# Side-chain swaps in a minibinder against a GCN5-related N-acetyltransferase

The target was a GCN5-related N-acetyltransferase from Pseudomonadota.

Target sequence: MSKNLEPQLIPATGDDYSTIQNLARFYVYDMSRYCGFLPDWECPEDGLYEAYDFKSYFIEKDRYPFLIRVNNELAGFVLVNKVGFIPDIDWNVGEFFITAKFQHRGIGQKIAQQLWQRYPGKWQVSVLPQNESGLQFWRKTINKFTKNQFNETTKKVAYDANNPRIIFSFTT

Starting binder: MRREDLSLEELGIRALRRYARRHPGARDDEAVRFLEELEEDPEAAVVRFIERQPSFLRSLAAVLEEA

All structures and changes in binding described here came from computation, not experiment.

## Pro24 to Arg

The first candidate swapped Pro24, a binder loop residue resting against the target's Trp41, for arginine. It was predicted to bind more tightly and became the incumbent, the design on which further swaps were made. Arg24 kept the tryptophan contact, reached the target's Val28 and hydrogen-bonded to its Glu50 backbone. A long side chain with a polar tip probably helped by supplying both packing and hydrogen bonding.

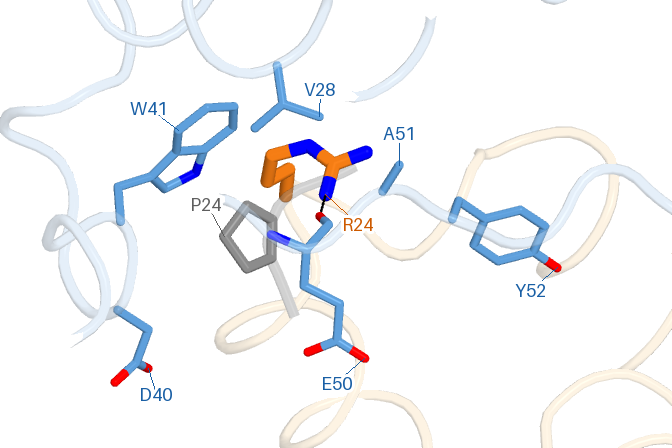
Pro24 to Arg, with the old side chain in gray, the new in orange, and target residues including Val28, Trp41 and Glu50 in blue. Only one of the repeated predictions is pictured each time, with dashes for its possible hydrogen bonds; the description keeps to bonds found in a majority of the models.

## Asp29 to Met

Methionine replaced Asp29 of helix 2, which hydrogen-bonded to the target's Asn81, touched Val83 and lay near the like-charged Glu95. The candidate ranked lower and was dropped. Met29 added packing against the target's Tyr57 and Arg63 but lost the hydrogen bond, suggesting that polar pairing mattered more here than relief from charge repulsion.

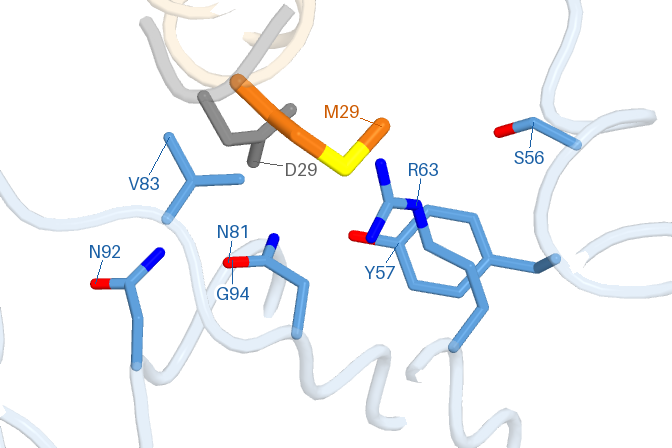
Asp29 to Met among the target's Tyr57, Arg63, Asn81 and Val83.

## Val32 to Ile

Val32 of helix 2, seated on the target's Val83 and Phe85, became isoleucine. This swap was predicted to boost binding and was kept. Ile32 also touched the intervening Gly84, so its extra carbon may have covered this nonpolar loop more fully.

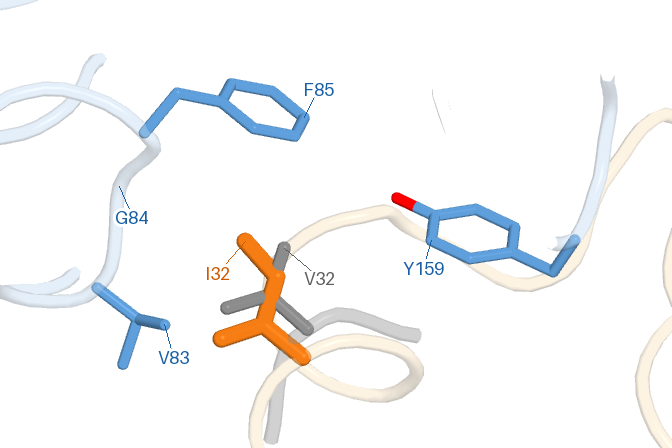
Val32 to Ile beside the target's Val83, Gly84 and Phe85.

## Arg24 to Leu

In the incumbent, Arg24 lay against the target's Val28 and Trp41, now bonding to the Asp40 backbone. With leucine there, the candidate was predicted to bind far more weakly, and arginine stayed. Leu24 found no lasting partner, and the binder's Arg17 lost its hold on the target's Ala158 and Tyr159. Losing the loop's anchor apparently disturbed the wider interface.

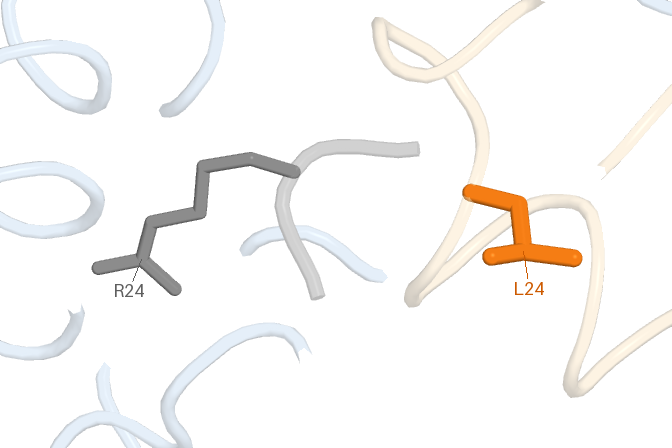
Arg24 to Leu, with the old binder overlaid on the new pose and no target residue near enough to draw.

## His23 to Tyr and Gln53 to His

His23 of helix 1, which grazed the target's Glu50, became tyrosine. Loop residue Gln53, which touched the target's Tyr52 and bonded to its Asp53 backbone, became histidine. Predicted binding was essentially unchanged, and neither swap was kept. Tyr23 spread over the target's Val28, Trp41, Pro44, Tyr49 and Glu50, while His53 disengaged, so a gain may have offset a loss.

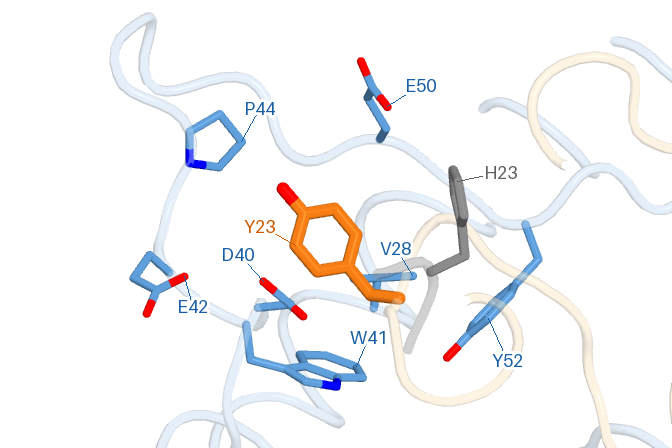
His23 to Tyr near the target's Val28, Trp41, Pro44 and Glu50.

## Arg24 to Tyr and Arg33 to Glu

Tyrosine replaced Arg24 beside the target's Val28 and Trp41. Glutamate replaced Arg33 of helix 2, which paired with the target's Glu60 near its like-charged Arg63. The candidate ranked about level, and the incumbent stood. Tyr24 met the target's Val28, Cys35, Trp41 and Tyr49. Glu33 formed a salt bridge with the target's Arg63, but the binder's Asp29 and Glu30 lost theirs, perhaps merely relocating the attraction.

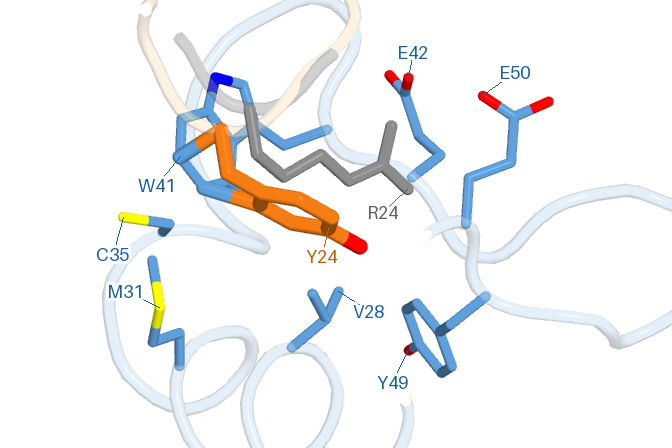
Arg24 to Tyr among the target's Val28, Cys35, Trp41 and Tyr49.

## Ala20 to His and Arg27 to Gly

Ala20 of helix 1, just brushing the target's Tyr159, became histidine. Glycine replaced loop residue Arg27, which lay on the target's Tyr52 and Phe54 and paired with Glu95. Together the swaps were expected to help, and both were adopted.

His20 hydrogen-bonded to the target's Tyr52 and Arg165 and nestled against Tyr159 and Asp160, while Gly27 bonded to Glu95 through its own backbone. Histidine's compact, polar ring plausibly suited this gap, and glycine may have let the loop settle closer, but their contributions were not separated here.

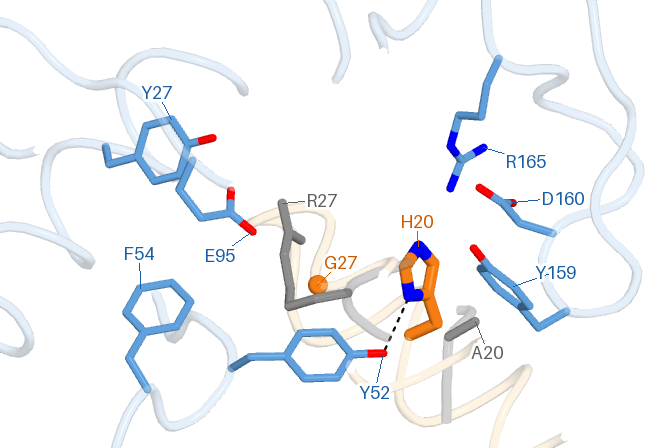
Arg27 to Gly and Ala20 to His with the target's Tyr52, Glu95, Tyr159 and Arg165.

## His23 to Ile and Arg24 to Ile

Isoleucine replaced both His23, now against the target's Glu50, Ala51 and Tyr52, and Arg24, bonded to the target backbone from Asp40 to Glu42. The pair was predicted to diminish binding and was discarded. Ile23 kept the same neighbors, and Ile24 packed broadly around the target's Val28 and Trp41. That packing probably could not repay arginine's lost hydrogen bonds, though either swap could have contributed.

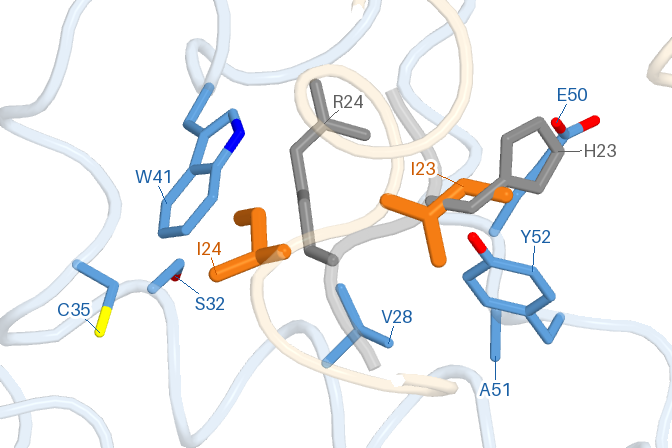
Arg24 to Ile and His23 to Ile near the target's Val28, Trp41, Glu50 and Tyr52.

## Glu36 to Arg

Glu36 of helix 2, which had no persistent target contact, became arginine. Predicted binding stayed about the same, so the incumbent remained. Arg36 reached the backbone of the target's Gly84, but a hydrogen bond at the rim may gain little over bonding to water.

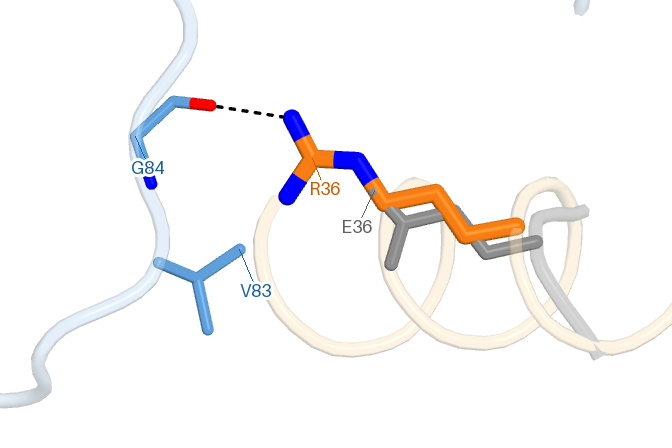
Glu36 to Arg beside the target's Val83 and Gly84.

## His20 to Ile

The binder's His20, which linked the target's Tyr52 and Arg165, was swapped for isoleucine. This was expected to hurt, and histidine was retained. Ile20 touched only the target's Tyr159, suggesting that hydrophobic bulk could not replace the ring's fit and hydrogen bonds.

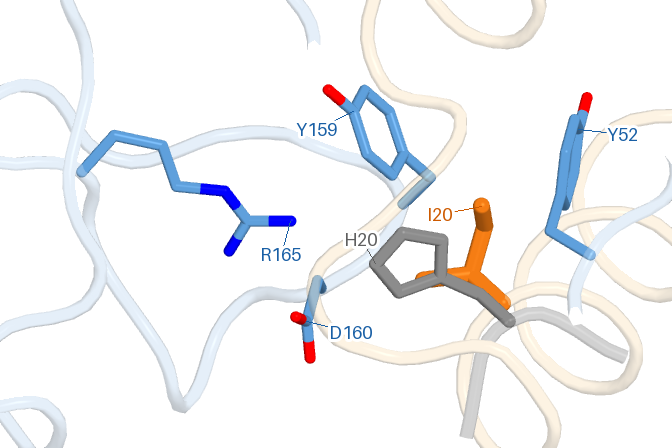
His20 to Ile among the target's Tyr52, Tyr159, Asp160 and Arg165.

## Glu30 to Val

Valine replaced Glu30 of helix 2, which leaned on the target's Tyr52 and hydrogen-bonded to Ser56. The candidate was predicted to bind more weakly and was set aside. Val30 still touched Tyr52, but Ser56 lost its bonds to both this position and the binder's Arg33. That broken network was a likely cause, perhaps compounded by valine's weaker preference for helices.

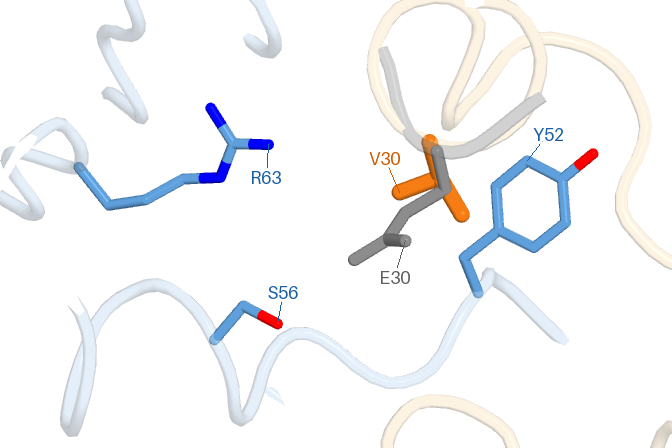
Glu30 to Val near the target's Tyr52, Ser56 and Arg63.

## Asp28 to Glu and Leu35 to Met

In helix 2, Asp28 became glutamate and Leu35 became methionine. Both had touched the target's Tyr159, with Asp28 also hydrogen-bonding to it, meeting Phe85 and pairing with Arg165. The candidate ranked alongside the incumbent and was not adopted. The new side chains reproduced those contacts, as their similar chemistry would suggest.

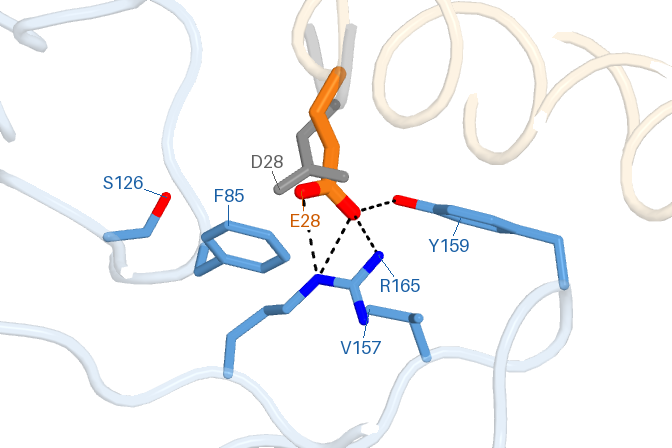
Asp28 to Glu with the target's Phe85, Tyr159 and Arg165.

## Tyr19 to Phe and His23 to Arg

In helix 1, phenylalanine replaced Tyr19, which rested on the target's Tyr52, and arginine replaced His23, which lay along the target's Glu50 to Tyr52. Predicted to bind more tightly, this candidate became the incumbent. Phe19 preserved the aromatic contact, while Arg23 added a salt bridge to Glu50 and a hydrogen bond to the Ala51 backbone. Charge pairing offered a plausible explanation, although neither swap was tested alone.

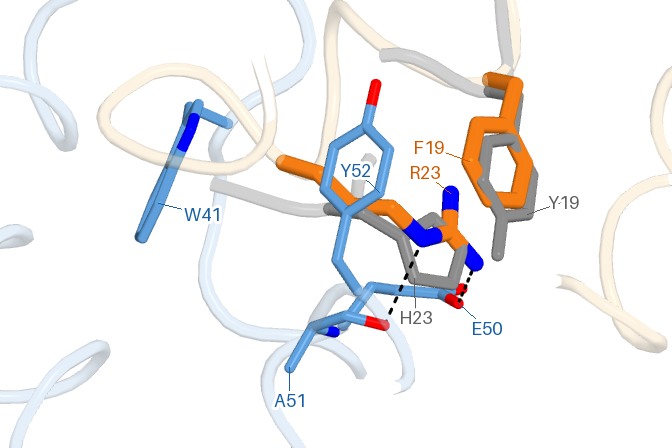
His23 to Arg and Tyr19 to Phe beside the target's Glu50, Ala51 and Tyr52.

## Ala31 to Gln and Leu35 to Phe

Ala31 and Leu35 of helix 2, both against the target's Tyr159, became glutamine and phenylalanine respectively. The candidate ranked far lower and was rejected. Both replacements still touched Tyr159, and Phe35 reached neighboring Ala158, but the binder's His20 lost contact with that tyrosine. Crowding was possible, though the contacts hardly explained so large a fall.

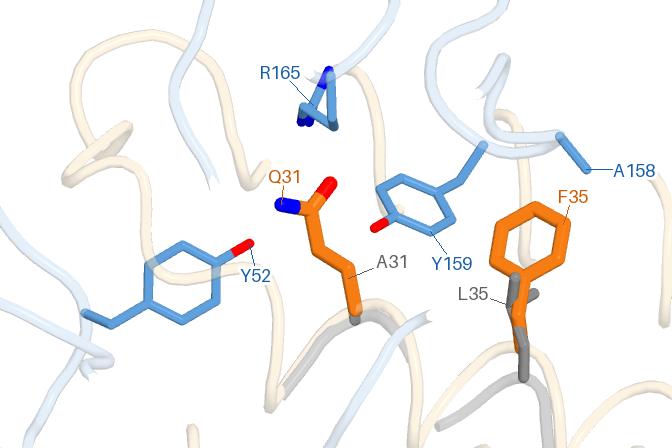
Ala31 to Gln and Leu35 to Phe near the target's Ala158 and Tyr159.

## Arg52 to Lys

Arg52 of helix 3, which only skimmed the target's Asp53, Lys55, Ser56 and Glu60, became lysine. The swap was predicted to diminish binding and was not kept. Lys52 gained a salt bridge to Glu60, but the binder's Arg22, Arg23 and Arg24 each lost a contact. Why those distant residues responded was unclear.

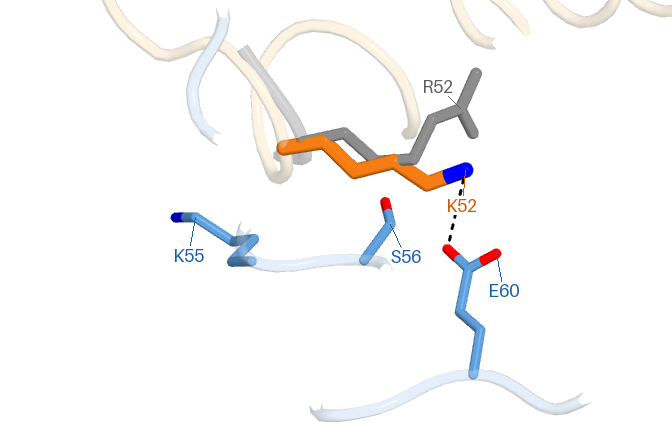
Arg52 to Lys beside the target's Lys55, Ser56 and Glu60.

## Ala26 to Tyr and Arg52 to Asn

Tyrosine replaced loop residue Ala26, which sat loosely by the target's Tyr27, Met31, Tyr52 and Glu95, and asparagine replaced the binder's lightly engaged Arg52. The combination was expected to hurt, leaving the incumbent in place. Tyr26 packed extensively and bonded to the target backbone at Glu50 and Tyr52, while Asn52 bonded to Glu60. These gains did not explain the result; a strained fit or the loss of Arg52 might have outweighed them.

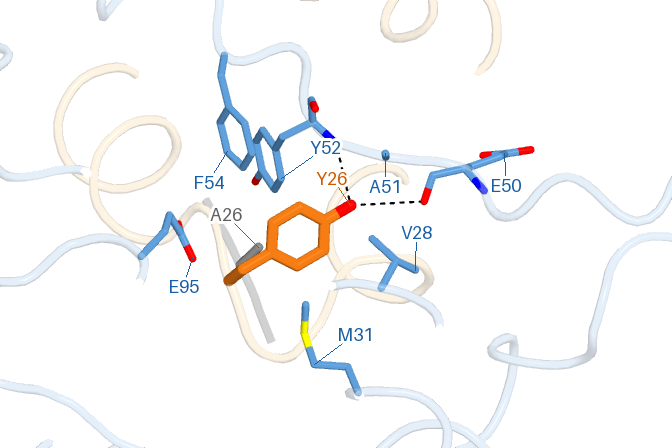
Ala26 to Tyr among the target's Val28, Met31, Tyr52, Phe54 and Glu95.

## Arg24 to Asn and Ala31 to Lys

The binder's Arg24, by now paired with the target's Asp160 and bonded to its Pro39 backbone, became asparagine. Ala31, against the target's Tyr159, became lysine. The candidate was predicted to bind more weakly and was dropped. Asn24 touched only the target's Trp41, Lys31 stayed on Tyr159, and the binder's His20 lost its bonds to the target's Tyr52 and Arg165. Shorter reach at position 24 or added bulk at 31 could have been responsible.

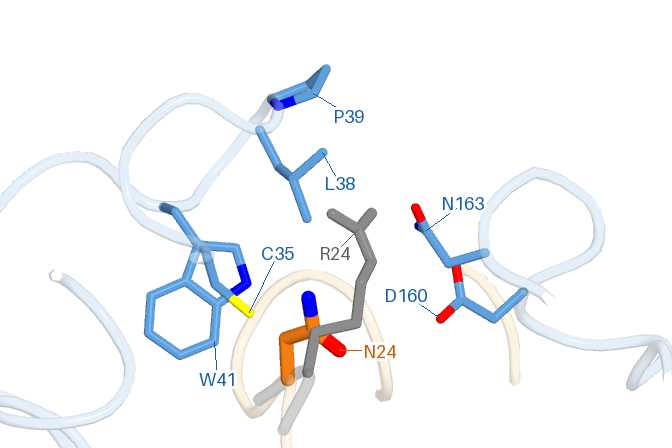
Arg24 to Asn near the target's Leu38, Pro39, Trp41 and Asp160.

## Ala26 to Thr and Glu36 to Arg

The binder's loosely seated Ala26 became threonine, and its unengaged Glu36 became arginine. This candidate ranked higher, and both swaps were carried forward. Thr26 fitted against the target's Tyr27, Ala51, Phe54 and Glu95 and bonded to the Tyr52 backbone, while Arg36 again reached the target's Gly84. Since Arg36 alone had made little difference in an earlier incumbent, the small, polar threonine was the likelier contributor.

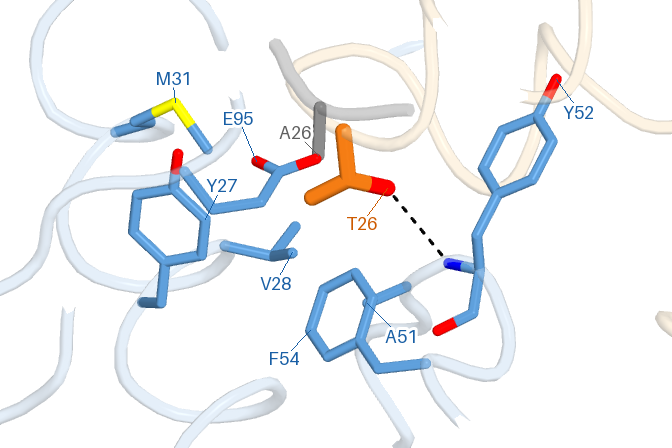
Ala26 to Thr among the target's Tyr27, Ala51, Tyr52, Phe54 and Glu95.

## His20 to Ala and Ile32 to Ala

Alanine replaced both His20, bonded to the target's Tyr52 and Arg165, and Ile32, seated on its Val83, Phe85 and Tyr159. The swaps were predicted to diminish binding and were discarded. Ala20 retained only Tyr159, Ala32 scarcely reached the target, and the binder's Thr26 lost its hydrogen bond and some packing. One or both larger side chains probably helped seat the loop between them.

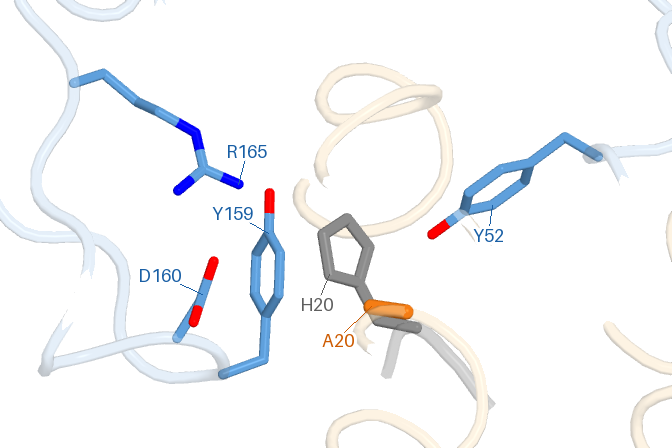
His20 to Ala with the target's Tyr52, Tyr159, Asp160 and Arg165.

## The final design

The best design was the candidate that introduced Ala26 to Thr and Glu36 to Arg. It also carried Tyr19 to Phe, Ala20 to His, His23 to Arg, Pro24 to Arg, Arg27 to Gly and Val32 to Ile. It ranked far higher than the starting binder, and its interface was predicted with confidence.

Final binder: MRREDLSLEELGIRALRRFHRRRRGTGDDEAIRFLRELEEDPEAAVVRFIERQPSFLRSLAAVLEEA

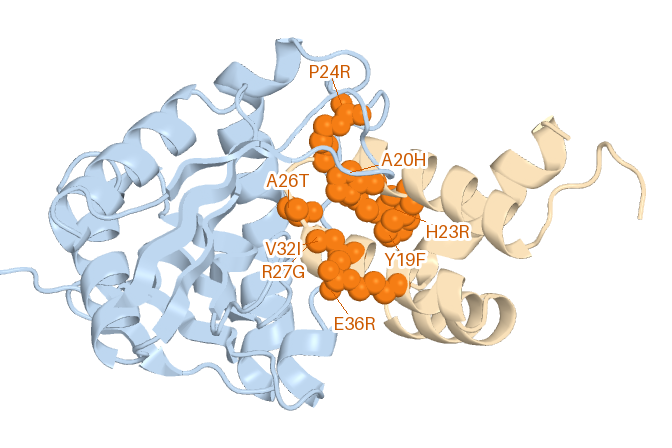
The final complex, with the target in pale blue, the binder in pale orange and side chains that differ from the start as orange spheres.

## What this target wants from a binder

The predictions favored close packing around the target's Tyr52 and Tyr159, surrounded by hydrogen bonds and salt bridges. Binder residues Phe19, Glu30 and Gln53 lay against the former, and Leu16, Arg17, Asp28, Ala31 and Leu35 against the latter. Histidine at binder position 20 joined the two, while isoleucine at 32 covered the target's Val83 and Phe85.

Around the binder's loop, the preferred designs had arginine at 23 facing the target's Glu50, a long side chain with a polar tip at 24, threonine at 26 and glycine at 27. Of these, only Arg24 was tested alone. Acidic side chains at binder positions 28, 29 and 30 suited the target's Arg165, Arg63 and Ser56 respectively.

The predictions disfavored replacing polar contacts with aliphatic side chains at binder positions 20, 24, 29 and 30, enlarging 31 and 35 together, and exchanging Arg52 for lysine. New contacts alone were a poor guide, since several candidates gained them locally, lost others elsewhere and ranked no higher.